User: A lone tryptophan sits where a strand meets helices on my target, the plasmid stabilization system protein ParE from Flavobacteriaceae.

The target is: MGKKIIWSPSSLRQLEIIHQDILQLSKSLKIADGFIDDIIKSTDILISQPDIYTLDDNKIKNDGSYRSYEIRTYQISYRILTHTIRIIRVRYSGKEPRQH

The starting binder, a nanobody, is: QVQLVESGGGLVQPGGSLRLSCAASGFTFSKYAMNWVRQPPGKGLEWVSGIYPNPNTLTYADSVEGRFTIIRDNDKKMVYLQMTSLKTEDTAVYYCAKDKHPGFLRGGSLGALDSEGQGTQVTVSS

Co-folded model of the target and the binder:
């Protein structure tokens, strides 16, 4: 009934980079792990409410299936498919977004 | 103390299906991401798929996405790999692997995984 959330290998690599950045800044594994857990947990609502967030204005040729939101200063971009939610990108949102 | 026991492999024709099982014990299963890795004949380990402590959050290698489904049952301490549309390139020994640390994310990095089982052989051949 509910959709599955699928992280692409590239989006997992982006989380690893974020984890390393937060660890370096905070000097704390606990803080860095907590940030990553919060980002992953933030996707849970998409299982039952995949269209809760707005369309991703930065997606070239968006057919209405690409959406994004912000959590803890990171923008999460995702795509709604028939049986899955695909996490496409996790990026720091404090600068002008890149097209994807 | 960590034990991972794989089963369900076999010989199957291209296009066929198999379901692999992994029984886990010796650790707090619900706290760890779980993974499938494989070793094709004469080659090194290749990561296949990972599933987070939240069973609805998944990841796949590009080569298997759309054909393989990873499933976990935290109550039974089981991980499964449902394989469909099998190809000769999928021939390998398949291992269940736990991430070395609780929580998230080292599933795409083989060095962050503990694989303790003997594996289960999958052979895809005409």
């Amino acid at each position: 009934m509910g959709k599955k959330i699928i992280w692409s290998p590239s989006s997992l690599r982006q989380l690893e980079i974020i984890h390393q950045d937060i660890l370096q800044l905070s000097k704390s594994l606990k803080i860095a792990d907590g940030f990553i857990d919060d980002i992953i947990k933030s996707t849970d609502i998409l299982i039952s409410q995949p269209d809760i967030y707005t369309l991703d204005d930065n997606k070239i040729k968006n057919d209405g299936s690409y959406r994004s939101y912000e959590i803890r200063t990171y923008q999460i971009s995702y795509r709604i498919l028939t049986h899955t939610i695909r996490i496409i990108r996790v990026r720091y949102s404090g600068k002008e977004p890149r097209q994807h | 103390q960590v034990q991972l026991v794989e089963s369900g492999g076999g010989l199957v024709q291209p296009g066929g299906s198999l379901r692999l099982s992994c029984a886990a014990s010796g650790f707090t299963f619900s706290k760890y991401a779980m993974n499938w890795v494989r070793q094709p004949p004469g080659k090194g380990l290749e990561w296949v798929s990972g599933i987070y402590p939240n069973p609805n959050t998944l990841t796949y290698a590009d080569s298997v996405e759309g054909r393989f489904t990873i499933i976990r049952d935290n109550d039974k301490k089981m991980v499964y790999l449902q394989m469909t549309s099998l190809k000769t390139e999928d021939t390998a020994v398949y291992y269940c692997a736990k991430d070395k640390h609780p929580g998230f994310l080292r599933g795409g990095s083989l060095g962050a995984l503990d694989s303790e089982g003997q594996g289960t052989q999958v052979t895809v051949s005409s």

How do they meet?

Reply: Every structure and outcome here is a computed prediction, untested by experiment. Numbering is sequential along each chain, not by an antibody scheme.

Around the binder's second loop, CDR2, Asn56 and Leu58 pair backbone to backbone with the target strand carrying Ile5 and that tryptophan, Trp7. From the third loop, CDR3, Phe104 and Leu105 reach the target's helices at Ile36 and Leu12.

User: In the first round, does T57F/F104M help or hurt?

Reply: It hurts, in the prediction. Binder Thr57 only brushes target Ile5 and Trp7, while Phe104 rests on Ile36. The variant has no reliable bound arrangement, and neither mutation can be blamed alone. The start remains the working design.

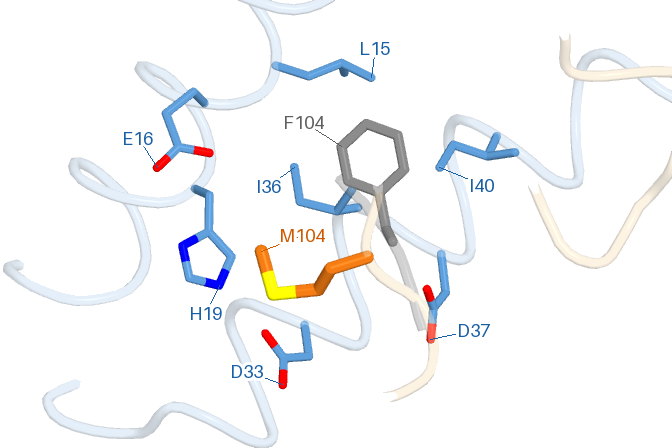
F104M overlaid on the earlier pose near target His19, Ile36 and Ile40, with the old side chain gray, the new orange and target residues blue. The close-ups each come from a single predicted structure, whose polar contacts are dashed; a bond that most other predictions lack is treated as absent in the text.

User: Could Y52I/T59Y cost the binder some of its grip?

Reply: Yes, the predicted grip loosens greatly. Binder Tyr52 lies against target Ile40, and Thr59 touches Trp7 and Leu12 while hydrogen-bonding to the Trp7 backbone. The variant cannot be placed with confidence. Tyrosine may crowd position 59, though either mutation could be responsible.

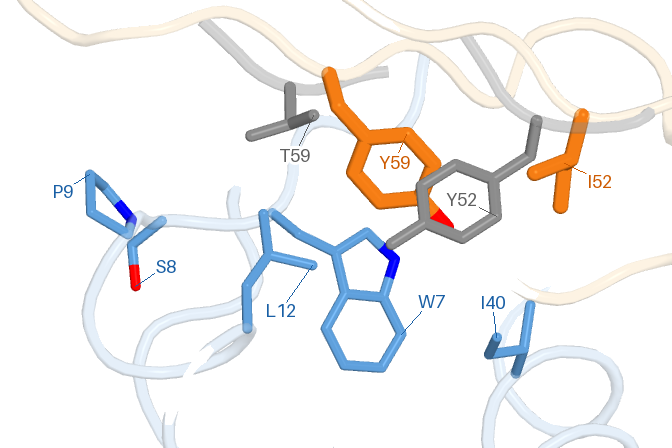
Y52I/T59Y near target Trp7, Pro9, Leu12 and Ile40.

User: How would binding shift with T57K?

Reply: It is predicted to weaken. Threonine's light touch on target Ile5 and Trp7 gives way to an uncertain placement of the binder. A long, charged side chain probably suits these nonpolar neighbours poorly.

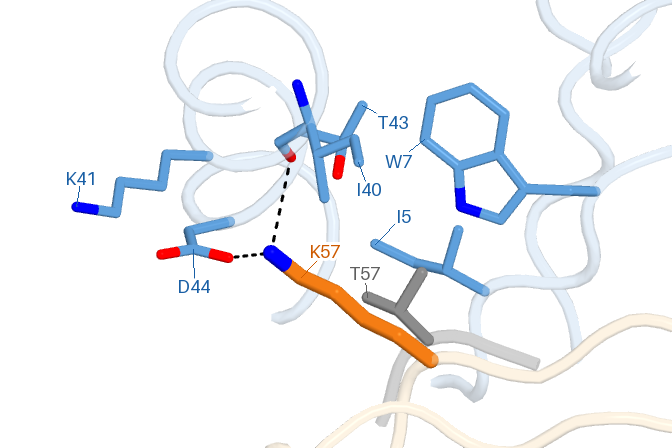
T57K among target Ile5, Trp7, Ile40 and Asp44.

User: Is L105M affinity-enhancing, affinity-reducing or affinity-neutral?

Reply: About neutral, as modelled, so leucine stays. It nestles against target Leu12, whereas methionine only grazes it. Close packing here seems dispensable with another nonpolar side chain.

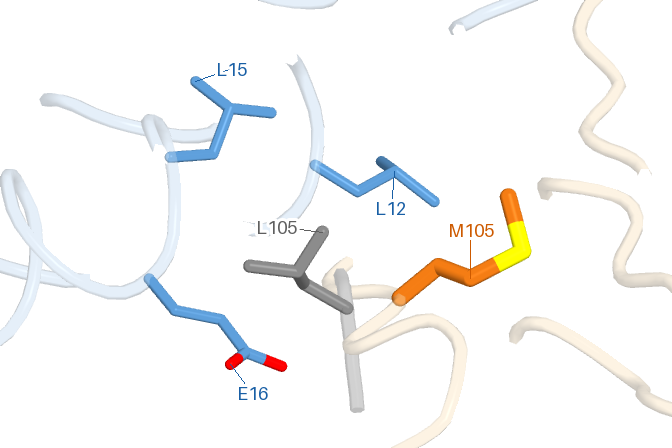
L105M beside target Leu12, Leu15 and Glu16.

User: Suppose P55Q were present. Would this be a poorer binder?

Reply: No, it is predicted to be about as good. Binder Pro55 hardly reaches target Lys4. Glutamine brings a backbone hydrogen bond there, but binder Leu105 loses its packing against Leu12. These may offset each other, and the working design is unchanged.

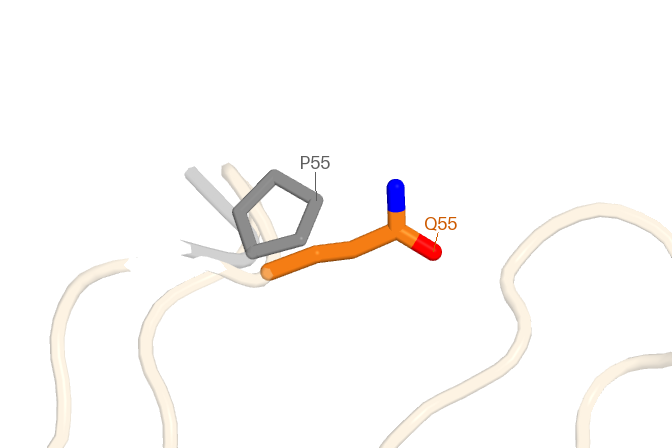
P55Q, with no target residue near enough to draw.

User: Does Y52M help or hurt?

Reply: It helps predicted binding and enters the working design. Methionine keeps tyrosine's contact with target Ile40 and also reaches Trp7. Its flexible, nonpolar chain may fit between strand and helix more easily than a rigid ring.

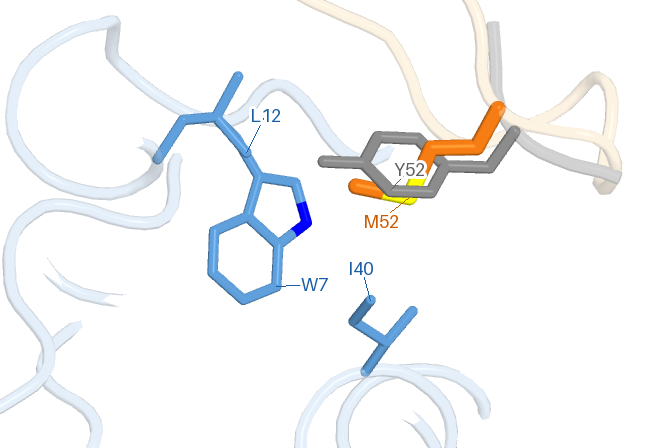
Y52M with target Trp7, Leu12 and Ile40.

User: Could F104Y loosen the grip?

Reply: No, the modelled grip stays much the same. Binder Phe104 now lies against target His19, Ile36 and Ile40. Tyrosine keeps both isoleucines and trades His19 for Leu15, suggesting that either ring can cover this patch. Phenylalanine stays.

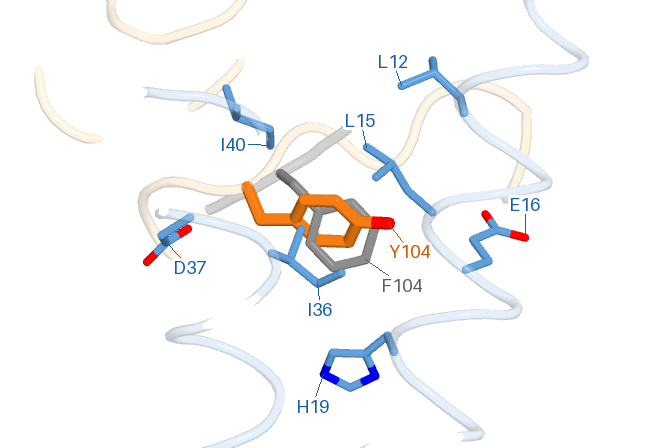
F104Y near target Leu15, His19, Ile36 and Ile40.

User: How would binding respond to N56E?

Reply: It would likely weaken, by the prediction. Binder Asn56 hydrogen-bonds to target Lys4. Glutamate makes that a salt bridge and keeps the Ile5 backbone pairing and Ile47 contact, so the contacts do not explain the loss. Placing a charge beside Ile47 may be costly.

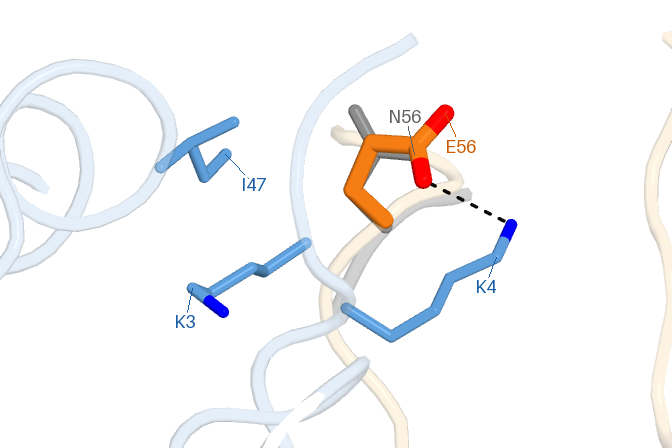
N56E beside target Lys3, Lys4 and Ile47.

User: How would you categorise L58Y?

Reply: Strongly affinity-reducing, as computed. Binder Leu58 leans on target Lys4 while its backbone bonds to Ile5 and Trp7. With tyrosine, no dependable complex emerges. Its ring may be the wrong shape to accommodate that pairing.

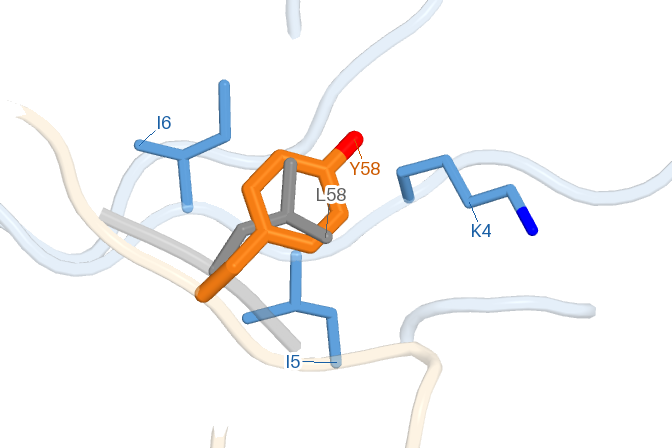
L58Y alongside target Lys4, Ile5 and Ile6.

User: Suppose the binder carried L58V/F104P. Would it be poorer?

Reply: Yes, poorer in the prediction. Val58 keeps the backbone pairing but shifts from target Lys4 to Ile6. Pro104 keeps Ile36 but exchanges His19 and Ile40 for Asp33 and Asp37, probably less suitable partners for a nonpolar ring. Binder Leu105 gains target Leu15 and Glu16, while Met52 loses Trp7 and Asn56 its bond to Lys4. The two mutations' effects cannot be separated.

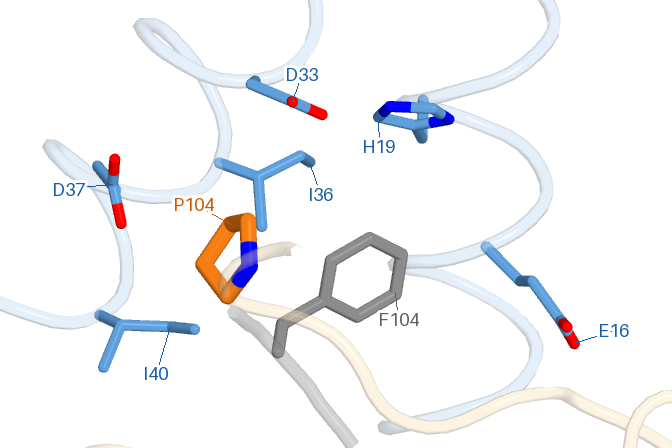
F104P near target His19, Asp33, Ile36, Asp37 and Ile40.

User: Does P55Y help or hurt?

Reply: It hurts predicted binding badly. Proline only skims target Lys4, yet tyrosine leaves the binder's placement unresolved. Since glutamine is tolerated in an earlier round, aromatic bulk is a likelier cause than losing proline.

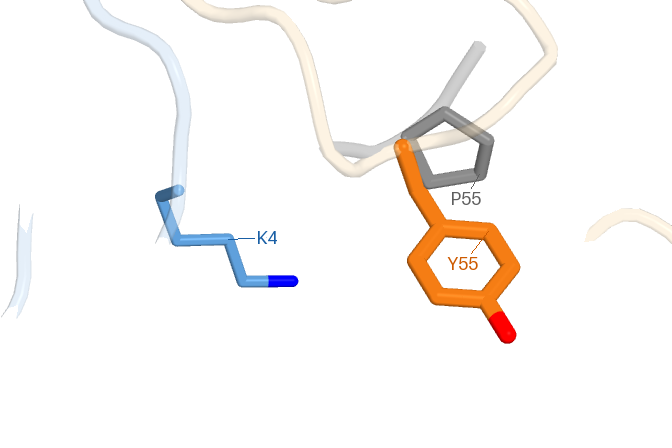
P55Y next to target Lys4.

User: Could L105E cost some grip?

Reply: Yes, the computed grip loosens. Leucine's packing against target Leu12 dwindles to a faint touch, and binder Thr59 loses its hydrogen bond to Trp7. Methionine makes equally little contact without harm, so charge beside a nonpolar patch is the likelier problem.

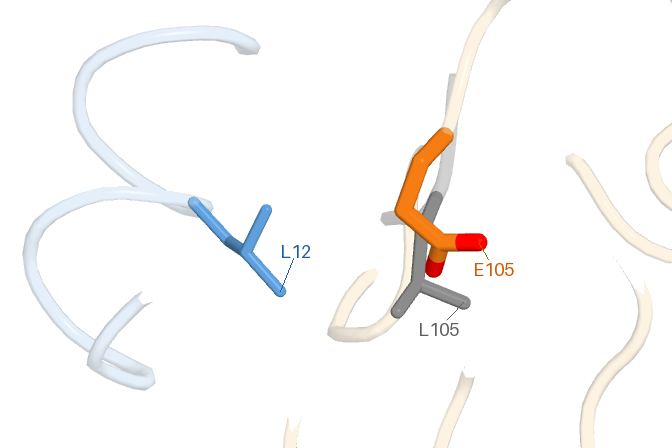
L105E next to target Leu12.

User: How would binding shift if the binder took on L58N?

Reply: It is expected to weaken sharply. In place of leucine's contact with target Lys4 and its strand pairing, there is no trustworthy bound structure. Together with L58Y, this suggests that an aliphatic side chain supports those backbone bonds.

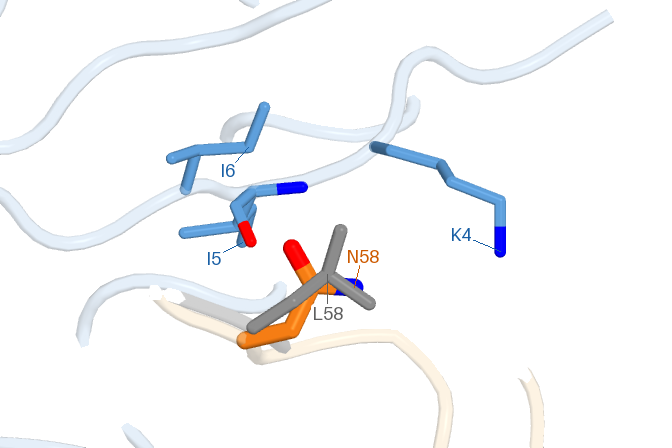
L58N alongside target Lys4, Ile5 and Ile6.

User: Categorise G108L: enhancing, reducing or neutral?

Reply: Affinity-enhancing in the prediction, so it joins Y52M in the working design. Binder Gly108, in CDR3, has no lasting target contact, whereas leucine settles against Pro9, Leu12 and Arg13. Covering this helix surface apparently outweighs binder Leu105 losing its own contact with Leu12.

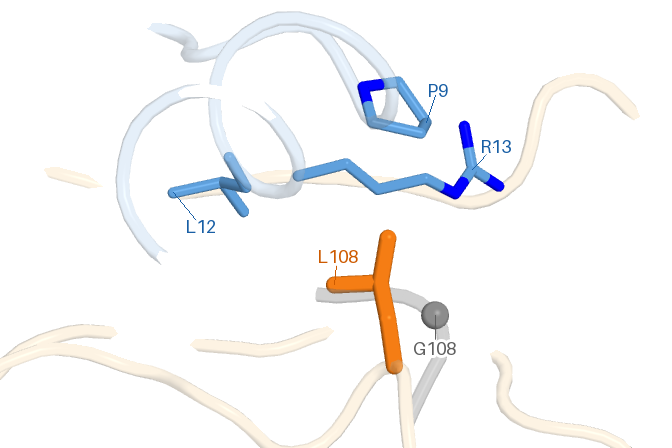
G108L with target Pro9, Leu12 and Arg13.

User: Suppose L58V/F104P were added to this working design. Would it bind more poorly?

Reply: Yes, far more poorly, as modelled. Val58 retains the pairing and target Ile6 but loses Lys4, and Pro104 again swaps His19 and Ile40 for the aspartates. Binder Met52 leaves Trp7 and Ile40 for Leu12, binder Asn54 and Thr57 pick up Ile40, and Asn56 loses its Lys4 bond. The pair seems to disturb the wider fit.

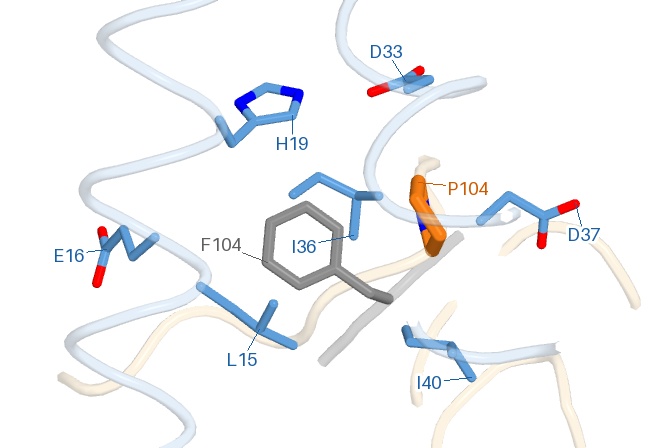
F104P among target His19, Asp33, Ile36, Asp37 and Ile40.

User: Does T57L help or hurt?

Reply: It hurts greatly, by the prediction. Where threonine makes only glancing contact, leucine presses against target Trp7 and Ile40. Binder Met52 loses both and moves to Leu12, while Asn56 loses its bond to Lys4. Leucine appears to compete for methionine's space, and every larger residue tried at 57 comes with a loss.

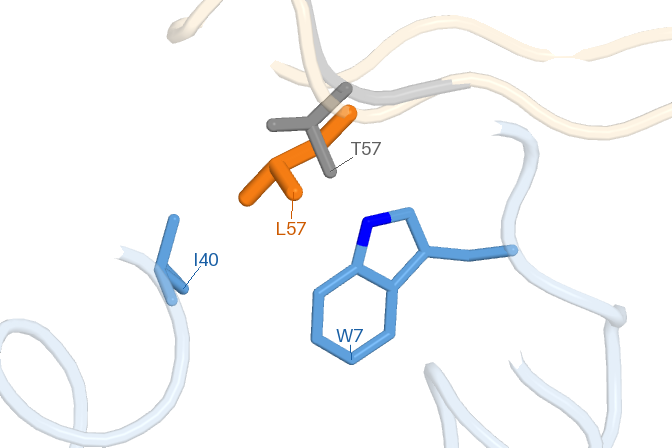
T57L near target Trp7 and Ile40, with the old binder overlaid on the new pose.

User: Could N56W/T59V cost the binder some grip?

Reply: No, the predicted grip tightens, and both mutations are kept. Trp56 preserves the Ile5 pairing and Ile47 contact, gives up the bond to target Lys4, and both rests on and hydrogen-bonds to Asp44. Val59 loses threonine's hydrogen bond but adds target Pro9 to Trp7 and Leu12. Tryptophan offers a broad ring with a hydrogen-bond donor, and valine a nonpolar version of threonine's shape. Either or both may supply the gain.

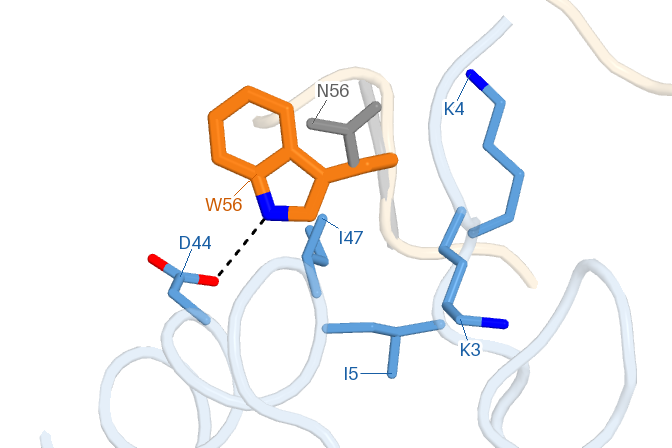
N56W near target Lys4, Ile5, Asp44 and Ile47.

User: Which design is best overall?

Reply: The one carrying Y52M/N56W/T59V/G108L, which has a confidently modelled interface and is predicted to bind far better than the start.

Its sequence is: QVQLVESGGGLVQPGGSLRLSCAASGFTFSKYAMNWVRQPPGKGLEWVSGIMPNPWTLVYADSVEGRFTIIRDNDKKMVYLQMTSLKTEDTAVYYCAKDKHPGFLRGLSLGALDSEGQGTQVTVSS

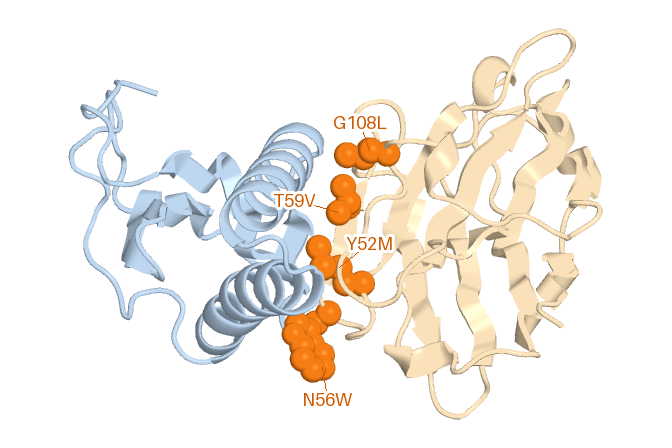
The whole final complex, with the target pale blue, the binder pale orange and the mutated side chains as orange spheres.

User: What does this target want from a binder?

Reply: The predictions favor backbone pairing with target Ile5 and Trp7, surrounded by nonpolar packing. Binder positions 56 and 58 supply the pairing, with leucine preferred at 58, and tryptophan at 56 favored together with a compact valine at 59. Binder Tyr60 adds contact with Ile6.

Against the helices, they favor flexible Met52 on target Ile40, an aromatic ring at 104 over Ile36 and Ile40, leucine or methionine at 105 near Leu12, and Leu108 across Pro9 and Leu12. Salt bridges from binder Glu65 to target Arg86 and binder Arg106 to target Asp33 are also modelled, though no round tests them.

They disfavor enlarging binder Thr57, tyrosine at 55, tyrosine or asparagine at 58, glutamate at 56 or 105, and the pairs Y52I/T59Y and L58V/F104P. A new contact, even a salt bridge, appears to help only when the side chain also suits its neighbours.